# Redesigning an antibody against nucleoid-associated protein KC957_01950

The target is the bacterial nucleoid-associated protein KC957_01950: MSKFDQAKMLLQMKKLQKELQKMIIEVEQGEGAVRVEITGEQKIKKIHIDPEQVDLDDISELERWLEDAIKEAIQQSQKIAAEKMQPFMGMLGNLGL

The starting antibody Fv, numbered sequentially along each chain, is: VH: QVQLVQSGAEVKKPGASVKVSCKAFGYTSTSLAMHWVRQAPGQGLEWVGWIILSIGDTRYAQKFQGRVTMTRDTSISTAYMELSRLRSDDTAVYYCARPLKKGRSQLDSWGQGTMVTVSS VL: DIQMTQSPSSVSASVGDRVTIACQASQYIDNYLNWYQQRPGKAPQLLIYAASNLGSGVPSRFSGSGSGTDFTLTINSLQPEDFATYYCQQSYDNVRTFGGGTKLEIK

A model of the two together, with the target as the first chain:
Amino acid sequence: MSKFDQAKMLLQMKKLQKELQKMIIEVEQGEGAVRVEITGEQKIKKIHIDPEQVDLDDISELERWLEDAIKEAIQQSQKIAAEKMQPFMGMLGNLGL
Amino acid sequence: QVQLVQSGAEVKKPGASVKVSCKAFGYTSTSLAMHWVRQAPGQGLEWVGWIILSIGDTRYAQKFQGRVTMTRDTSISTAYMELSRLRSDDTAVYYCARPLKKGRSQLDSWGQGTMVTVSS
Amino acid sequence: DIQMTQSPSSVSASVGDRVTIACQASQYIDNYLNWYQQRPGKAPQLLIYAASNLGSGVPSRFSGSGSGTDFTLTINSLQPEDFATYYCQQSYDNVRTFGGGTKLEIK
């Protein structure tokens, strides 16, 4: 693989990274009681809690909704990033990287 | 006390669409979801999806993705479920149902059901 | 999706009997298990929520138990109006699922 091909691949990977940084994935739990926004790079941008949907006498339920929403957000971010990286995986192996 | 009243029975041909309405009477929270559940003749209950009345956000069962649309009109306390490209196996009673309390999301209140018959 | 398996699919019993209906989830659902009663030609009605709490106006002859994956609905001293189909339903996941139902026939 030529040095030109390596440089082209690195430029395309930088472009992908910028795409992932701008991507917003929203996840909800508790029928909208908890909403989490995460980037394609697994960076949490916002957590929103709707006080009209939360039973304050059952805080453990809110904690579960938050845990589940954050876990799902991370999983969706990882899945999307992996899917977008898949075209480059064969080229990385050819380069010995 | 919340009462849910649904639109009347419908007879449709395959390939058509149907739109069922569900009007809420009494105290209603628009932050809570309205659920739709169907039941084919002689069969069990099948969850179709929910809509949050205040913001219009929806979640659908995977089986119905691409064929179901849930909407609402909060000015008349009404939720709608539209099912397109009807098939004979869509023949069922369609219920709206909702929680009355925040949290758990058990379905405390149910509409009377709307029979949708799909026949050639 | 979380699958809910009810057993038996039907049961015949006499007035005054005790009836037990089982529901099993395909994965852990804590106590996010609801029971509904559906009389012939009627809409379902909430019977039990959070595995063991009676719905509003539900007679005390009904009880629910279980957590995790295995749940039970019990009807003590069966009455003629208890002739119905009973459904369990999980509310743990965003995608709701119902059990297949248990038809209770009064002899």

All structures and outcomes here are computed predictions, not measurements.

## Mutant 1

Problem: Does heavy-chain Ser29Lys/Arg59Tyr/Arg104Lys with light-chain Asn94Phe gain or lose predicted affinity against the reference, the best design so far?

Solution: It loses predicted affinity, so the starting design remains the reference. There, Arg59 forms a salt bridge with target Glu28, Arg104 pairs with target Asp58 and Glu61, and Asn94 hydrogen-bonds to Glu28. Disturbing these links may explain the loss, but the mutant cannot be placed reliably.

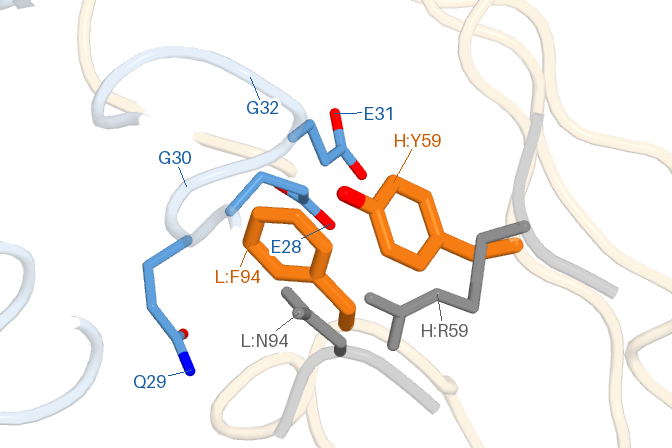
Light-chain Asn94Phe and heavy-chain Arg59Tyr are overlaid on the reference pose near target Glu28 and Gln29, with old side chains gray, new ones orange and target residues blue. Each close-up shows one of several predicted models, with close polar atoms joined by dashes; only those that persist from model to model count as bonds in the text.

## Mutant 2

Problem: Up, down or flat: predicted binding after heavy-chain Ser29Val with light-chain Tyr92Asp?

Solution: Down. Ser29 has no stable contact, while Tyr92 rests against target Arg64. Aspartate offers a complementary charge but gives up the broad ring, which may matter more. The mutant's own placement is uncertain.

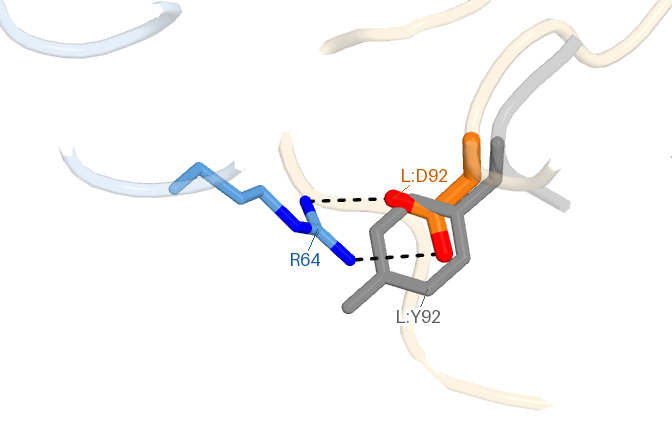
Light-chain Tyr92Asp is shown with target Arg64.

## Mutant 3

Problem: Is heavy-chain Ser31Lys/Ala33Gly/Ile52Lys/Arg59Lys predicted to be better, worse or tied?

Solution: Worse. In the reference, Ser31 hydrogen-bonds to target Glu52 and Gln53, Ala33 and Ile52 touch target Glu31, and Arg59 pairs with target Glu28. No dependable complex emerges, suggesting that extra lysines do not automatically suit an acidic surface.

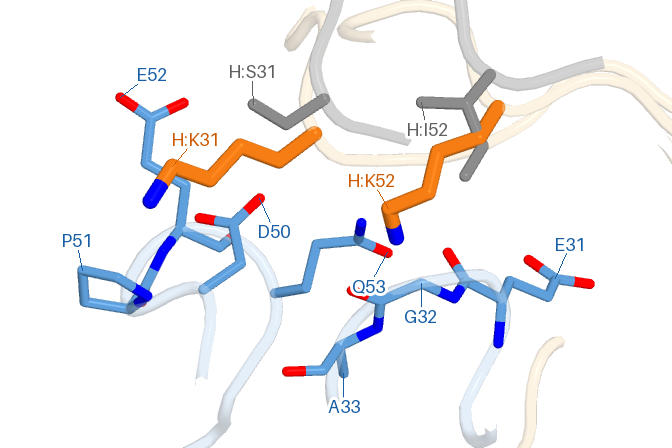
Heavy-chain Ser31Lys/Ile52Lys is overlaid on the reference pose near target Glu31, Glu52 and Gln53.

## Mutant 4

Problem: Does predicted binding go down after heavy-chain Ser31Asn/Pro99Lys?

Solution: No, it goes up, and this becomes the reference. Asn31 keeps the backbone hydrogen bond to target Gln53, while its longer side chain bonds to target Asp50 instead of Glu52. Lys99 only grazes target Glu31 and Gln53, but adds positive charge near an acid. Either change could outweigh the links lost from heavy-chain Arg104 to target Glu61 and from light-chain Asn94 to target Glu28.

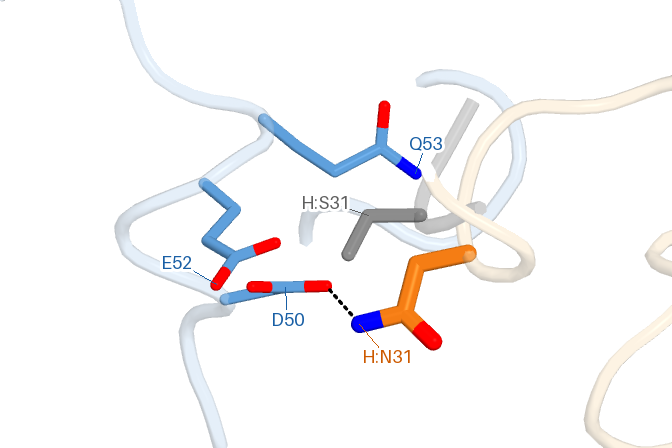
Heavy-chain Ser31Asn is shown with target Asp50, Glu52 and Gln53.

## Mutant 5

Problem: Is heavy-chain Asp57Leu/Lys102Arg/Arg104Asn with light-chain Asn31Lys a stronger predicted binder than the reference?

Solution: Yes, it is predicted stronger, and all four changes carry forward. Leu57 gives up a salt bridge to target Arg35, but escapes repulsion from target Glu26 and lies against Glu28. Arg102 adds a hydrogen bond to the target Glu52 backbone, Asn104 meets target Trp65, and Lys31 brushes target Asp58. Light-chain Tyr32 also switches its hydrogen bond from target Glu61 to Asp58. No single change can take the credit.

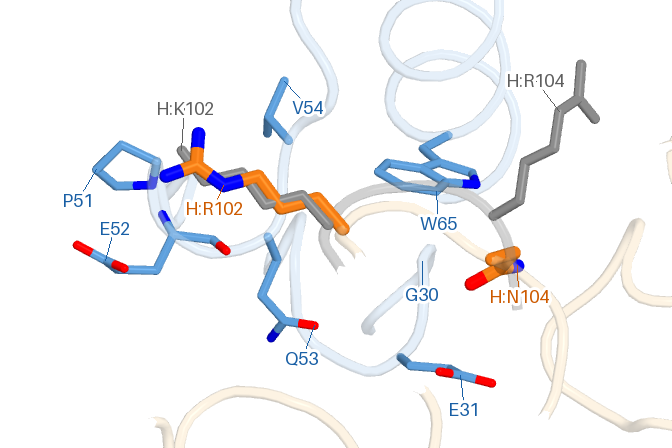
Heavy-chain Lys102Arg/Arg104Asn is shown with target Glu52, Gln53, Val54 and Trp65.

## Mutant 6

Problem: Does heavy-chain His35Arg with light-chain Tyr92Lys gain or lose predicted affinity?

Solution: The predicted loss is large. Heavy-chain Arg35 turns a hydrogen bond with target Glu31 into a salt bridge, but Lys92 loses the tyrosine's hold on target Arg64. Repulsion between Lys92 and Arg64 may contribute, as may the bulk of the new arginine.

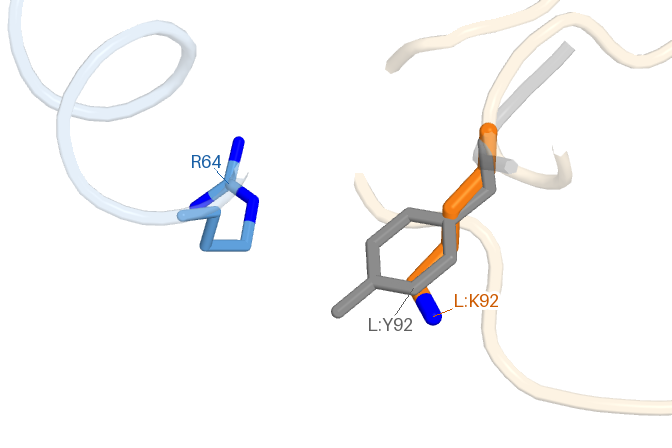
Light-chain Tyr92Lys is shown with target Arg64.

## Mutant 7

Problem: Up, down or flat: predicted binding after heavy-chain Arg59Lys with light-chain Tyr32Phe?

Solution: Down. Lys59 stays positive yet loses arginine's salt bridge and hydrogen bond to target Glu28. Phe32 lacks the hydroxyl that bonds to target Asp58. Both changes look conservative, but each removes a specific polar link.

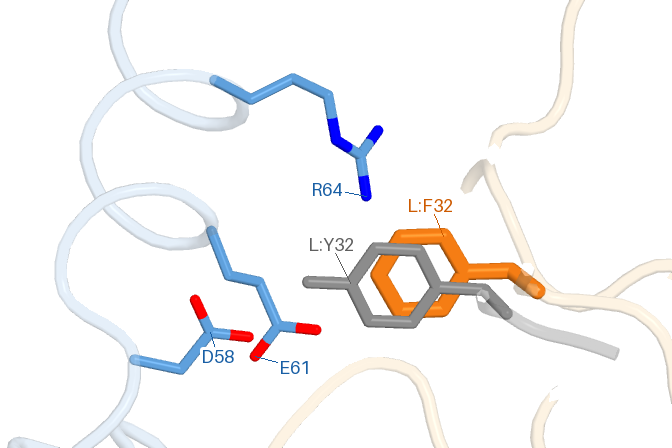
Light-chain Tyr32Phe is shown with target Asp58, Glu61 and Arg64.

## Mutant 8

Problem: Is heavy-chain Leu32Tyr/Ser54Ala predicted to be better, worse or tied?

Solution: Better, making it the new reference. Leu32 only skims target Glu52 and Gln53, whereas Tyr32 hydrogen-bonds to the Glu52 backbone and leans on Gln53. Some neighboring links lapse, including heavy-chain Arg102's bond to that backbone. Neither Ser54 nor Ala54 holds a contact, so tyrosine is the likelier cause, though it is not tested alone.

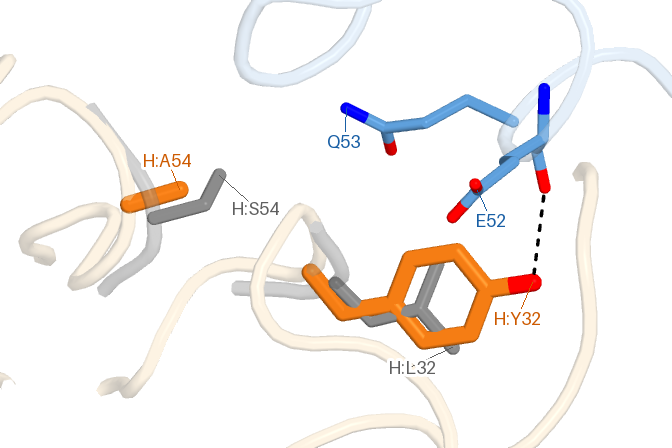
Heavy-chain Leu32Tyr/Ser54Ala is shown with target Glu52 and Gln53.

## Mutant 9

Problem: Does predicted binding go down after heavy-chain Leu53Pro/Leu57Asp/Gln106Arg with light-chain Tyr32Phe?

Solution: Yes, it goes down. Asp57 recovers the salt bridge to target Arg35 but again sits near the like-charged Glu26. Phe32 stays against target Glu61 and Arg64 without bonding to Asp58. Pro53 and Arg106 make no lasting contact, so any effect from them is probably indirect.

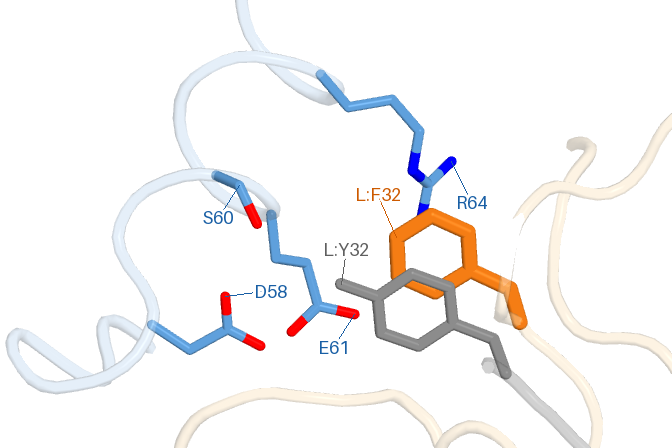
Light-chain Tyr32Phe is shown with target Asp58, Ser60, Glu61 and Arg64.

## Mutant 10

Problem: Is heavy-chain Ala33Tyr/Lys99Leu/Gly103Lys with light-chain Tyr32Asn a stronger predicted binder?

Solution: No, it is predicted far weaker, with no trustworthy placement. In the reference, Ala33 sits against target Glu31 and Gly103 bonds backbone to backbone with target Gln53, so larger residues may not fit. The other changes remove side chains that hydrogen-bond to target Gln53 and Asp58.

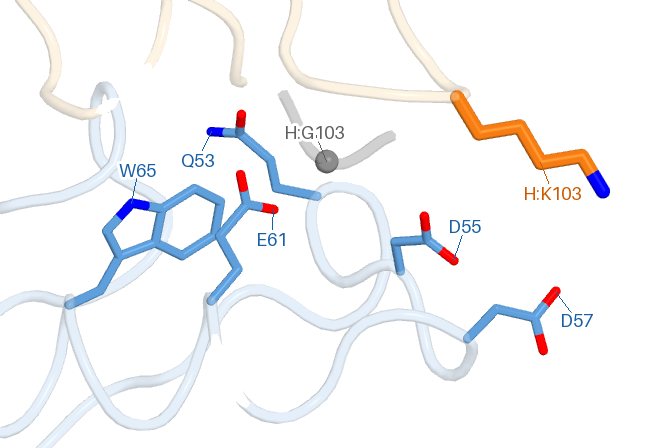
Heavy-chain Gly103Lys is overlaid on the reference pose near target Gln53, Asp55 and Trp65.

## Mutant 11

Problem: Does heavy-chain Leu57Glu/Arg59Tyr gain or lose predicted affinity?

Solution: Predicted affinity falls sharply. Leu57 and Arg59 both engage target Glu28, which Tyr59 hardly reaches. Glu57 pairs with target Arg35 but lies near Glu26. Losing a positive charge while adding a negative one probably suits this acidic strand poorly.

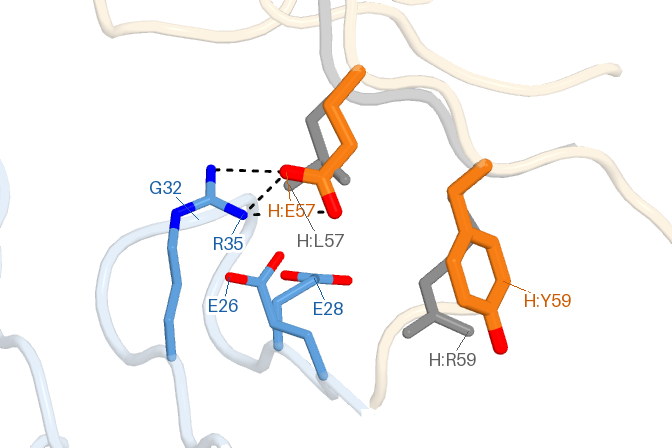
Heavy-chain Leu57Glu/Arg59Tyr is shown with target Glu26, Glu28 and Arg35.

## Mutant 12

Problem: Up, down or flat: predicted binding after heavy-chain Arg102Lys with light-chain Tyr32Phe?

Solution: Down. Lys102 still lies along target Glu52 to Asp55, but lacks arginine's branched tip and loses the hydrogen bonds to the target backbone at Pro51 and Val54. Phe32 lets go of target Asp58 and Glu61. Either loss could be responsible.

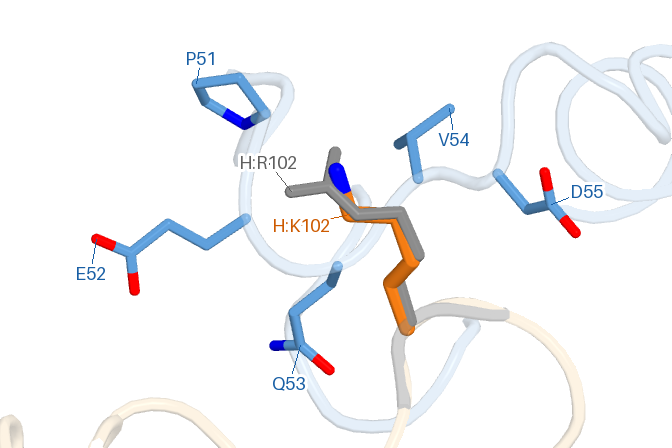
Heavy-chain Arg102Lys is shown with target Pro51 through Asp55.

## Mutant 13

Problem: Is heavy-chain Lys99Gly with light-chain Tyr32Arg predicted to be better, worse or tied?

Solution: Far worse. Glycine removes the side chain that bonds to target Gln53. Arginine replaces a tyrosine fitted among target Asp58, Glu61 and Arg64, and might repel Arg64. The modelled complex is too uncertain to confirm this.

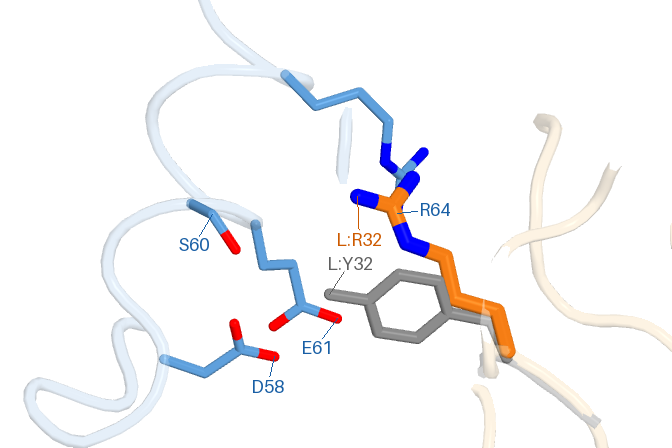
Light-chain Tyr32Arg is overlaid on the reference pose near target Asp58, Glu61 and Arg64.

## Mutant 14

Problem: Does predicted binding go down after heavy-chain Ile55Val with light-chain Tyr92Leu?

Solution: Yes, it goes down. The shorter Val55 loses isoleucine's contact with target Arg35. Leu92 preserves the backbone hydrogen bond and packing at target Arg64, although light-chain Tyr32 slips off that residue. Looser packing at either site is a plausible cause.

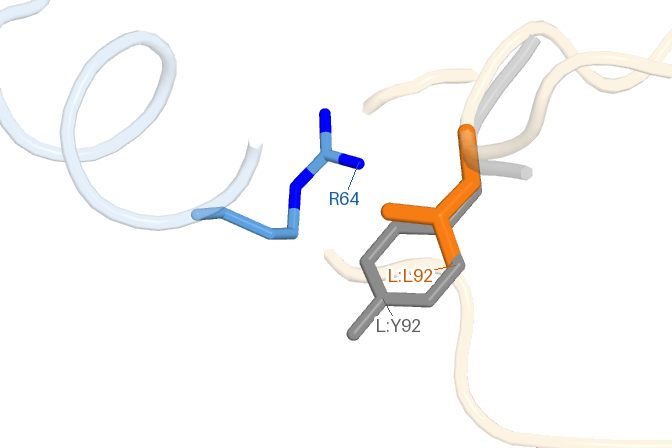
Light-chain Tyr92Leu is shown with target Arg64.

## Mutant 15

Problem: Is heavy-chain Tyr32Arg/Lys99Tyr a stronger predicted binder?

Solution: No, it is predicted much weaker. Arg32 keeps the bond to the target Glu52 backbone but loses the ring's contact with Gln53. Tyr99 bonds to both target Glu31 and Gln53, yet heavy-chain Asn31, Arg59 and Arg102 each lose an interaction. The contacts at the changed positions do not explain so large a drop.

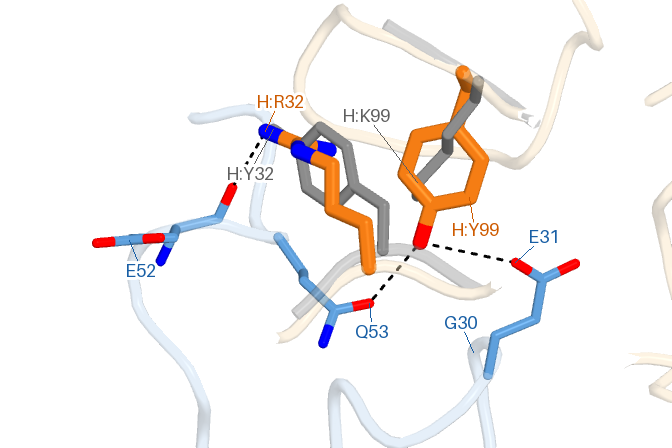
Heavy-chain Tyr32Arg/Lys99Tyr is shown with target Glu31, Glu52 and Gln53.

## Mutant 16

Problem: Does heavy-chain Arg59Asn with light-chain Tyr92Glu gain or lose predicted affinity?

Solution: It loses predicted affinity. Short, neutral Asn59 gives up arginine's grip on target Glu28. Glu92 retains the contacts with target Arg64 but brings negative charge near target Asp68. Both could contribute.

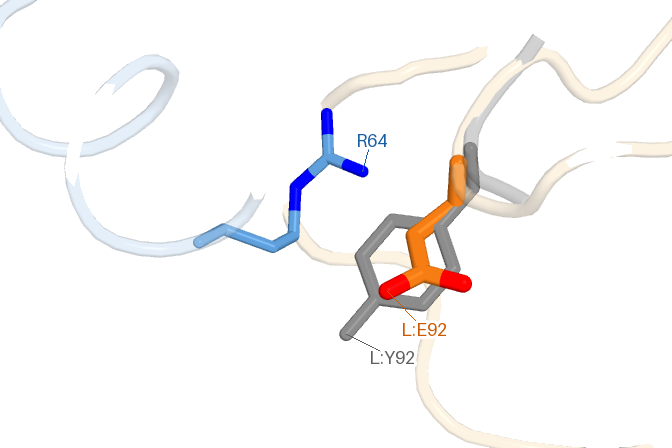
Light-chain Tyr92Glu is shown with target Arg64.

## Mutant 17

Problem: Up, down or flat: predicted binding after heavy-chain Tyr32Asn/Arg102Lys/Asn104Tyr/Leu107Phe?

Solution: Down. Asn32 and Lys102 lose the hydrogen bonds to the target backbone at Pro51, Glu52 and Val54. Tyr104 trades a backbone bond to target Glu61 for a hydrogen bond to Asp58, apparently without compensating. Heavy-chain position 107 has no stable contact either way.

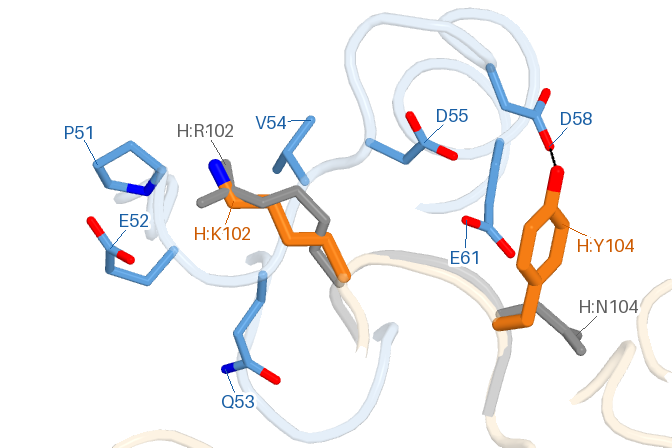
Heavy-chain Arg102Lys/Asn104Tyr is shown with target Pro51 through Asp55, Asp58 and Glu61.

## What this target wants

The best design is mutant 8, predicted to be far better than the start, with a moderately confident interface. It carries heavy-chain Ser31Asn/Leu32Tyr/Ser54Ala/Asp57Leu/Pro99Lys/Lys102Arg/Arg104Asn and light-chain Asn31Lys.

Its sequence is: VH: QVQLVQSGAEVKKPGASVKVSCKAFGYTSTNYAMHWVRQAPGQGLEWVGWIILAIGLTRYAQKFQGRVTMTRDTSISTAYMELSRLRSDDTAVYYCARKLKRGNSQLDSWGQGTMVTVSS VL: DIQMTQSPSSVSASVGDRVTIACQASQYIDKYLNWYQQRPGKAPQLLIYAASNLGSGVPSRFSGSGSGTDFTLTINSLQPEDFATYYCQQSYDNVRTFGGGTKLEIK

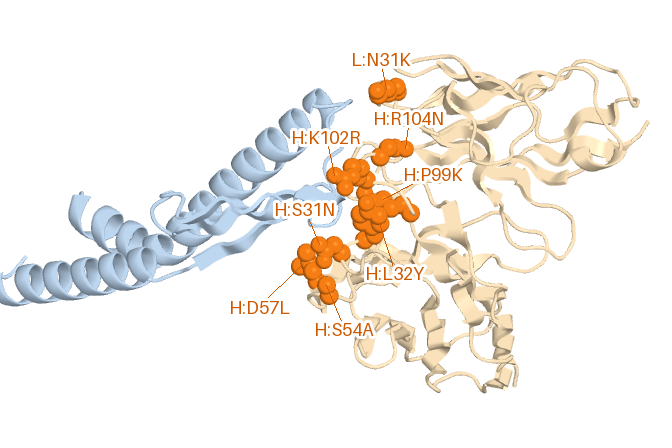
The final complex shows the target in pale blue, the binder in pale orange and side chains that differ from the start as orange spheres.

Every mutant combines changes, so preferences at single positions are inferences. On this largely acidic site, the predictions favor well-placed hydrogen-bond donors over positive charge alone. Heavy-chain Asn31, Tyr32, Lys99 and Arg102 hold the target stretch from Asp50 to Asp55, helped by the backbone of heavy-chain Gly103. Target Glu31 is surrounded by heavy-chain Ala33, His35, Trp50 and Ser105, with light-chain Arg96 supplying the opposite charge.

Along the target's strands, the predictions favor heavy-chain Arg59 for pairing with Glu28, alongside hydrophobic heavy-chain Leu57 and Ile55. Around target Asp58, Glu61 and Arg64, they favor light-chain Lys31 and the rings of light-chain Tyr32 and Tyr92, with Tyr32's hydroxyl intact.

The predictions argue against acids at heavy-chain 57, bulk at heavy-chain 33 and 103, lysine in place of arginine at heavy-chain 59 and 102, and charged replacements for those light-chain tyrosines.